# Reshaping a minibinder for Acidovorax single-stranded DNA-binding protein

The surface covered on this Acidovorax single-stranded DNA-binding protein consists of an exposed β-strand edge, a neighboring loop, and a largely nonpolar patch beside a basic helix. The 64-residue binder pairs its first strand with that edge and lays its first helix over the patch.

Target: MSAPAWGMPMFDVLLSGRLRGGAQLRTASNGSPFATFRLAAASKTGESLLCSCVSFSQSVIDVVKELGDGDSLAVSGEAAISTWHGQDGVARLGLDVTAYAVLSAYHVGRKRAPAATAASRAGAQQ

Starting binder: SMTLEEAKEELAELLVERGISAILAFSNSGKPVLYYDEDDIEVVEVEDEEEEVEFIQELIEEIQ

In silico complex, binder last:
């Protein structure tokens, strides 16, 4: 079998899905803060692809620390294919992700500040 | 003429706003790319960043 996921090809990814559980805030051995979090991207079959995410980016940490289970977000970063086993012992495909940027529903809401919608566009024909 | 970062941000906003779950994975030439579309996961190999942007832009148009 192949070696652990490190050393595998990395892909440029954009993922969207829902947070599985809350983010965990951690400190690396060199003192750097980082966060880990899990993103579930639903498949058509009803099983989610589990994306195990890590980020050393303060902007990512600041966003995910405010999110909870089930919150919607998008993640941009690099990923490698991984496998994991559930409680039933079945091997499943997953992604190990180093996240460089995230976008949450809160961020989308801020961009959608109300604007007067001009109905001045009369599409004017009768 | 969008940068990759701009294209990703635009797609991310659309996916989050619509509540769409998606996995897009891209590789430089010679590496597999994992793409999620409907019931299929497709590997899409791109030659460069411009092709990646074009793919993202087409997907944005399909979702809108």
């Amino acid at each position: 079998m192949s070696a652990p996921a490190w050393g595998m090809p990395m892909f440029d990814v954009l993922l969207s899905g829902r947070l599985r559980g809350g983010a965990q805030l951690r400190t690396a051995s060199n003192g750097s803060p980082f966060a880990t979090f899990r993103l579930a991207a639903a498949s058509k079959t009803g099983e989610s692809l589990l994306c195990s995410c890590v980020s050393f980016s303060q902007s990512v940490i600041d966003v995910v620390k405010e999110l909870g289970d089930g919150d919607s977000l998008a993640v941009s970063g690099e990923a490698a294919i991984s496998t994991w086993h559930g409680q039933d012992g079945v091997a499943r495909l997953g992604l190990d992700v180093t996240a460089y940027a995230v976008l949450s529903a809160y961020h989308v809401g801020r961009k959608r500040a109300p604007a007067a919608t001009a109905a001045s566009r009369a599409g004017a024909q009768q | 003429s969008m940068t990759l970062e701009e294209a990703k941000e635009e797609l991310a906003e659309l996916l989050v706003e619509r509540g769409i779950s998606a996995i897009l994975a891209f590789s430089n030439s010679g590496k597999p790319v994992l793409y999620y579309d409907e019931d299929d996961i497709e590997v899409v190999e791109v030659e460069d960043e411009e092709e990646e942007v074009e793919f993202i832009q087409e997907l944005i148009e399909e979702i809108q």

All structures, and every verdict on whether a mutation helps binding, come from computation rather than experiment. Mutated residues are always the binder's. Each candidate is built on the running best and compared with it.

## 1. Ser21→Glu and Ile41→Glu

What do two new glutamates do? The candidate ranks higher and becomes the running best. In a binder loop, Ser21 hydrogen-bonded to the backbone of target Ser16 and Ala42. Glu21 instead bonds to the backbone of target Ser43, lies against Gly17 and forms a salt bridge with Arg18, a plausible source of the gain. Position 41, in the third strand, makes no lasting contact either way.

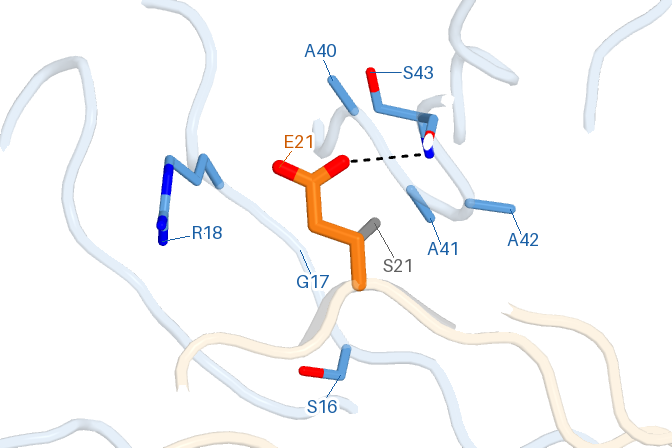
Ser21→Glu near target Gly17, Arg18 and Ser43, with the old side chain gray, the new one orange and target residues blue. Only one of the repeated predictions is pictured each time, with dashes for its possible hydrogen bonds; a bond that most other predictions lack is treated as absent in the text.

## 2. Glu38→Lys

How does reversing a loop charge fare? The modelled interaction gets stronger, and Lys38 is kept. Glu38 grazed target Ser43 and Lys44, while Lys38 only brushes Ala42. The benefit may be indirect, since binder Glu41 now forms a salt bridge with target Lys44.

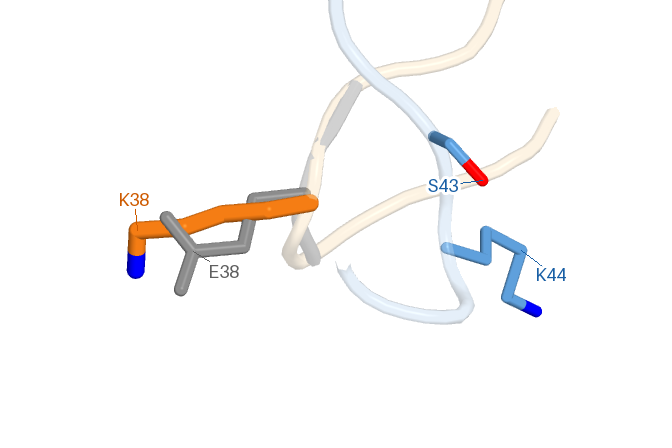
Glu38→Lys beside target Ser43 and Lys44.

## 3. Glu21→Gln

Can an amide replace this carboxylate? The candidate ranks far lower and is dropped. Gln21 still touches target Gly17 and Ala42, but loses the Arg18 salt bridge. The side chains are similar in size, so charge probably makes the difference.

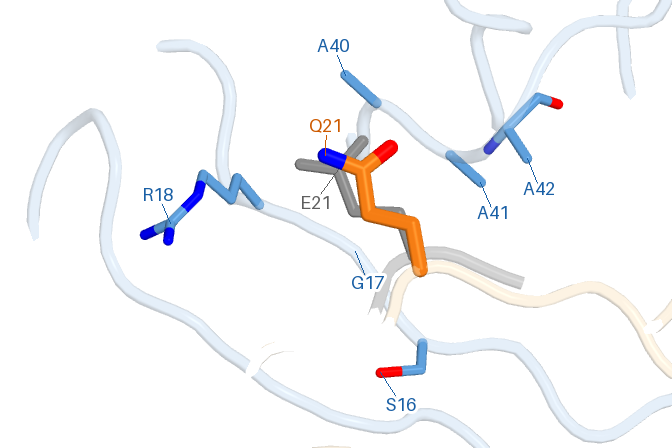
Glu21→Gln near target Gly17, Arg18 and Ala42.

## 4. Glu21→Ser

What if the original serine returns? This is predicted to destabilize the complex greatly, so Glu21 stays. Serine regains its hydrogen bonds to the backbone of target Ser16 and Ala42, but these apparently cannot replace the charge pairing with Arg18.

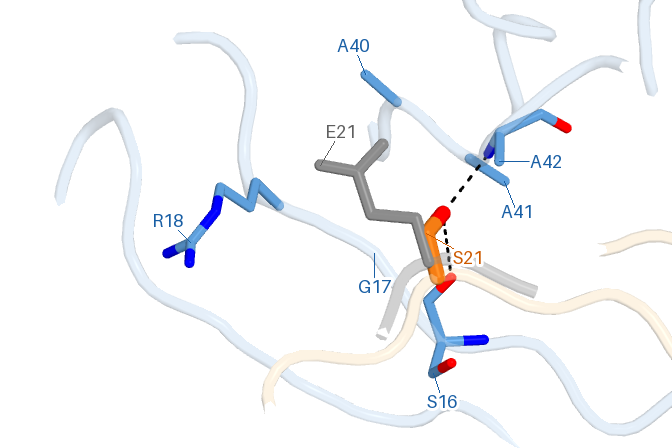
Glu21→Ser near target Ser16, Arg18 and Ala42.

## 5. Ala12→Met and Ile20→Val

What follows from enlarging a helix residue and trimming a loop residue? The modelled interaction gets much weaker, and neither is kept. Ala12 touched target Leu14; Met12 also reaches Ala74, Val75, Ser76, Val102 and Leu103. Val20 retains the backbone hydrogen bond to target Ser16. Methionine may crowd the helix, though neither mutation is tested alone.

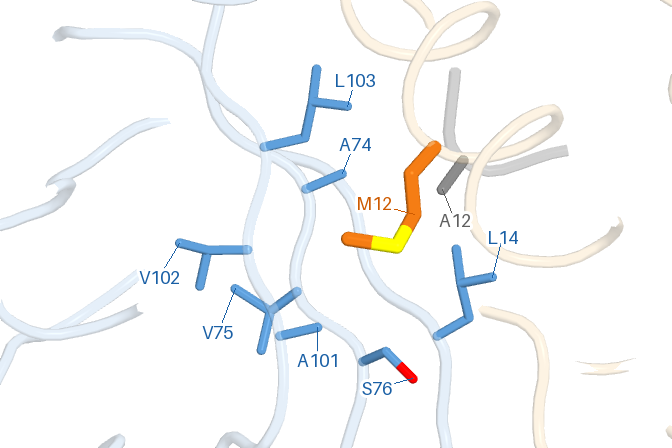
Ala12→Met among target Leu14, Ala74, Val75, Ser76, Val102 and Leu103.

## 6. Ile23→Thr and Asn28→Ile

How does exchanging polar and nonpolar character fare? The pair ranks far lower and is discarded. In the first strand, Thr23 keeps isoleucine's contact with target Leu15, loses Ala41 and Leu49, and hydrogen-bonds to the Ala42 backbone. In the following loop, Ile28 trades a hydrogen bond to the backbone of target Met10 for nonpolar contact with Met10 and Phe11. Either exchange could be costly.

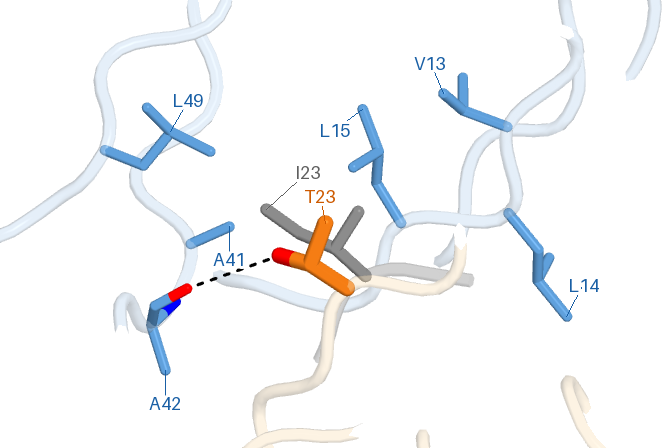
Ile23→Thr near target Leu15, Ala41, Ala42 and Leu49.

## 7. Leu24→Thr

Does threonine suit this strand position? The mutation is predicted to destabilize the complex, and Leu24 stays. The backbone pairing with target Leu14 survives, but side-chain packing against it disappears, suggesting that this leucine needs nonpolar cover. The bridge from binder Glu41 to target Lys44 is also lost.

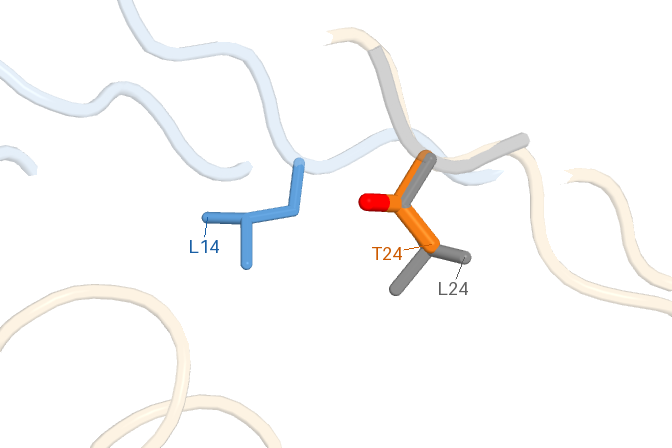
Leu24→Thr beside target Leu14.

## 8. Lys8→Val and Ile23→Val

What do two valines bring? The candidate ranks higher and is the new running best. In the first helix, Lys8 only skimmed target Leu14, whereas Val8 rests against it, plausibly improving its burial. Val23 keeps target Leu15 but gives up Ala41 and Leu49, and binder Phe26 gains contact with target Val13. The credit cannot be divided between the mutations.

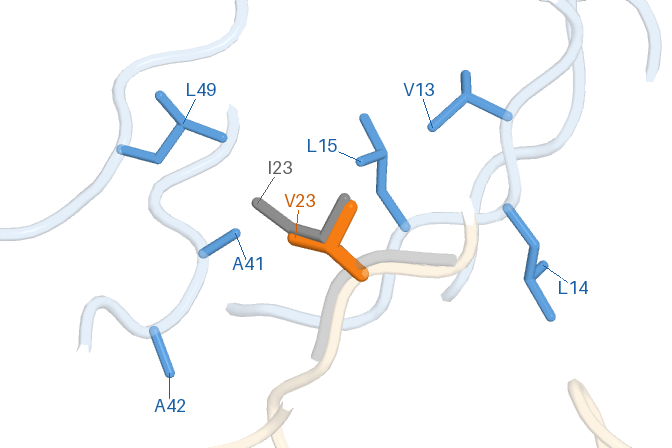
Ile23→Val near target Val13, Leu15, Ala41 and Leu49.

## 9. Glu17→Trp and Glu41→Arg

What happens when two glutamates give way to larger residues? The modelled interaction weakens, so both glutamates remain. On the first helix, Trp17 lies against target Val108 and Arg112, which Glu17 hardly reached. Arg41 loses glutamate's faint contact with target Lys44. Removing negative charge near these basic residues may outweigh the added packing.

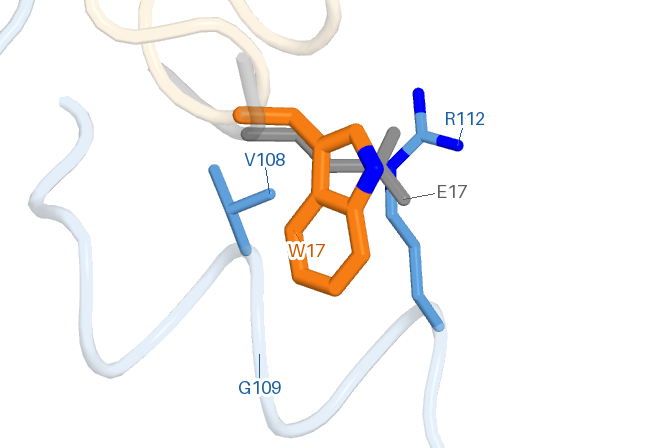
Glu17→Trp beside target Val108 and Arg112.

## 10. Val16→Met and Phe26→Tyr

How do a longer helix residue and an added hydroxyl fare? The ranking is about level, and the running best stands. Met16 keeps valine's contacts with target Leu73, Ala74, Ala105 and Val108, adding Ser72 and Ser104. Tyr26, like phenylalanine, pairs its backbone with target Asp12 and touches Val13. Both seem tolerated together.

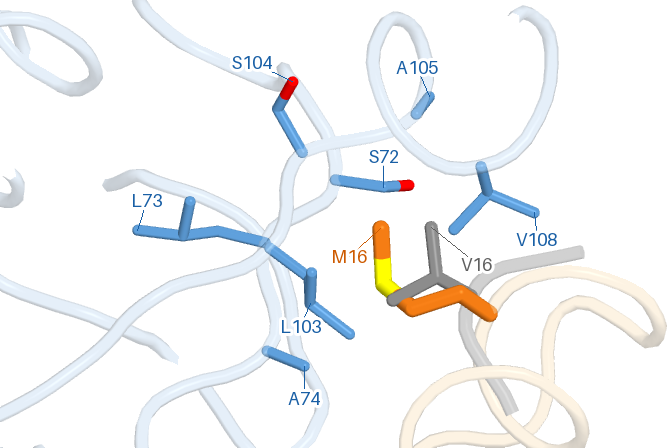
Val16→Met among target Ser72, Leu73, Ala74, Ser104, Ala105 and Val108.

## 11. Val16→Met and Ser29→Lys

What if methionine comes with a loop lysine? This candidate ranks far lower and is set aside. No reliable bound arrangement emerges, so contacts cannot explain the drop. Ser29 had no persistent target contact, yet the tolerance of Met16 in candidate 10 casts suspicion on Lys29 or the combination.

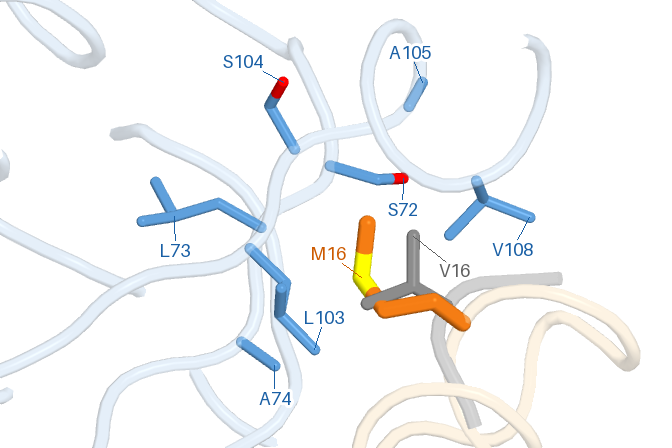
Val16→Met at the site formed by target Leu73, Ala74, Ala105 and Val108.

## 12. Glu9→Gln and Phe26→Tyr

What comes of neutralizing a helix charge alongside the tyrosine? Predicted binding is essentially unchanged, and neither mutation is adopted. Gln9 loses the salt bridge to target Lys111 and just grazes Leu103, while Tyr26 preserves phenylalanine's contacts. That bridge looks dispensable, perhaps because binder Glu13 also pairs with Lys111.

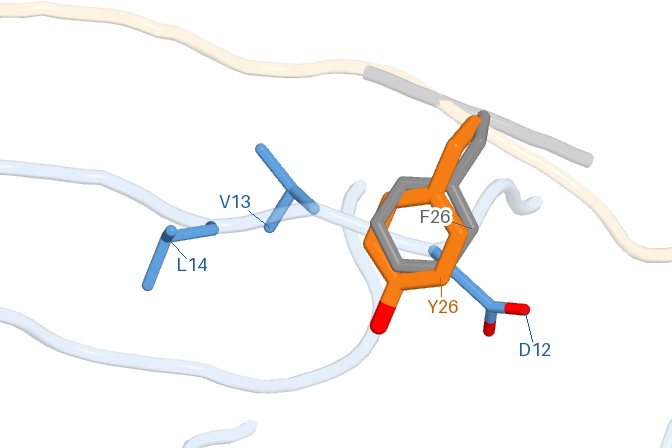
Phe26→Tyr beside target Asp12, Val13 and Leu14.

## 13. Val16→Met and Ala25→Met

How do two methionines fare? They are predicted to destabilize the complex severely and are not kept. Met16 again spreads across its patch. In the first strand, Ala25 touched target Phe11; Met25 also reaches Val13, Ile81 and Leu95, while binder Leu24 loses its packing against target Leu14. Given candidate 10, bulk at 25 is the likelier cause, possibly by disturbing the paired strands.

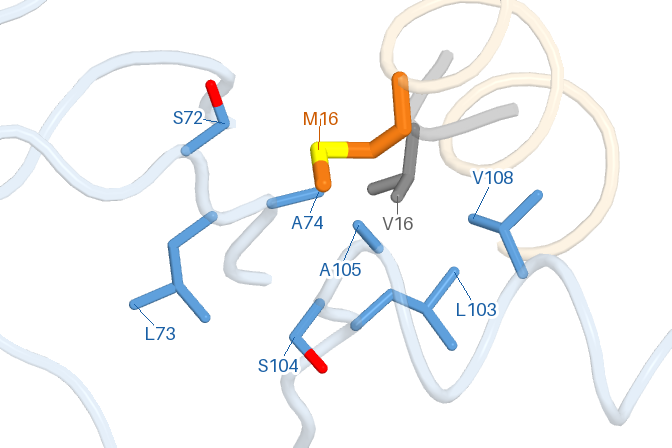
Val16→Met near target Leu73, Ala74, Leu103, Ala105 and Val108.

## 14. Val23→Leu

Is leucine interchangeable with valine here? The candidate ranks lower, so Val23 stays. Both touch target Leu15, leaving the loss unexplained by contacts. Valine's β-branched shape may suit the strand better.

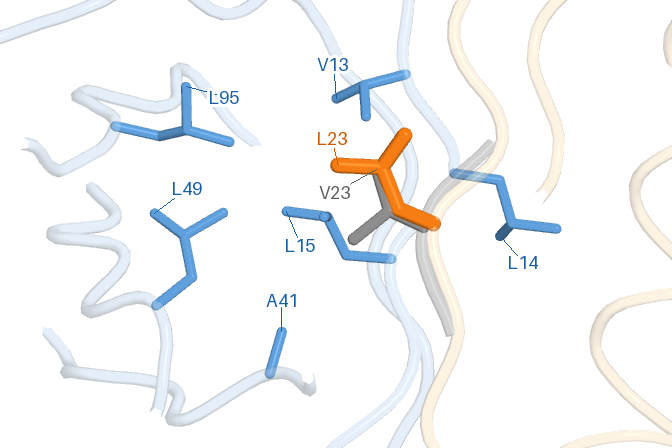
Val23→Leu near target Val13, Leu15 and Leu49.

## 15. Leu15→Ser and Val16→Ile

What do these adjacent helix mutations do? The modelled interaction gets far weaker, and both are rejected. Binder Leu15 lay against target Ser16, and binder Val16 covered the patch around target Ala74. The new complex cannot be modelled reliably. Losing leucine's nonpolar bulk is the more drastic change, but Ile16 may contribute.

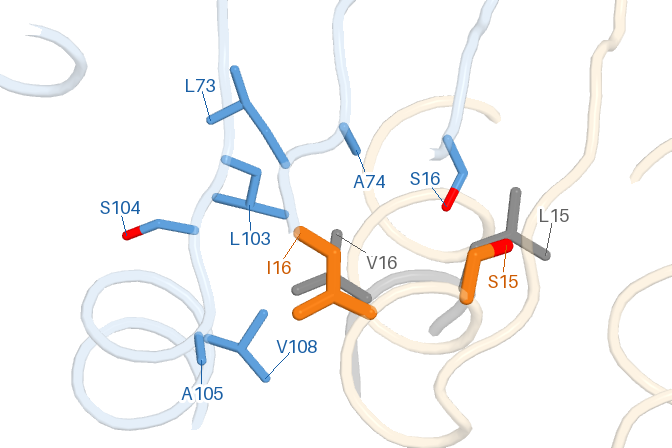
Leu15→Ser and Val16→Ile near target Ser16, Leu73, Ala74, Ala105 and Val108.

## 16. Leu11→Ala

Can this helix leucine be shortened? The result ranks far lower, and Leu11 stays. It rested against target Leu14, and with alanine no dependable binding mode is found. Leucine probably supports the interface, the binder's own fold, or both.

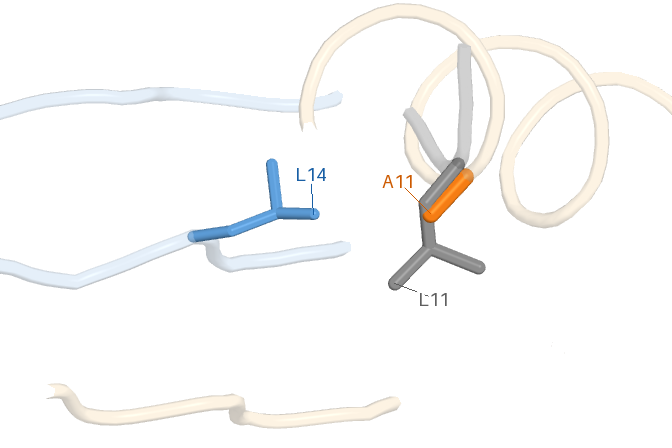
Leu11→Ala beside target Leu14.

## What this target wants from a binder

The best design is candidate 8, carrying Lys8→Val, Ser21→Glu, Ile23→Val, Glu38→Lys and Ile41→Glu. It ranks far above the start, and its interface is predicted with confidence.

Final binder: SMTLEEAVEELAELLVERGIEAVLAFSNSGKPVLYYDKDDEEVVEVEDEEEEVEFIQELIEEIQ

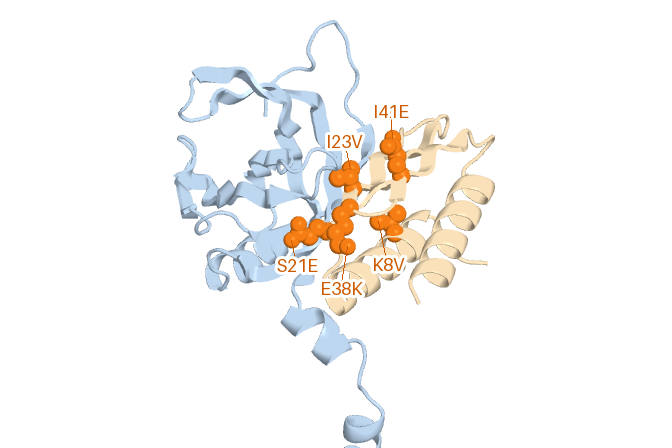
The final complex, with the target pale blue, the binder pale orange and side chains that differ from the start as orange spheres.

The predictions favor a binder strand whose residues 22, 24 and 26 pair with the backbone of target Ser16, Leu14 and Asp12. They favor nonpolar cover for target Leu14, supplied by binder Val8, Leu11, Ala12 and Leu24, with Leu15 and a nonpolar residue at 16 seating the helix. Binder position 21 needs glutamate facing target Arg18, position 23 prefers valine to leucine, and position 38 prefers lysine to glutamate. Either phenylalanine or tyrosine appears to suit position 26.

The predictions argue against removing the charge at 21, shortening Leu11 or putting threonine at 24. Less certainly, since these came in pairs, they discourage bulk at 12 and 25, polar residues at 15 and 23, lysine at 29, and replacing the glutamates at 17 and 41. Touching more of this target does not by itself improve predicted binding.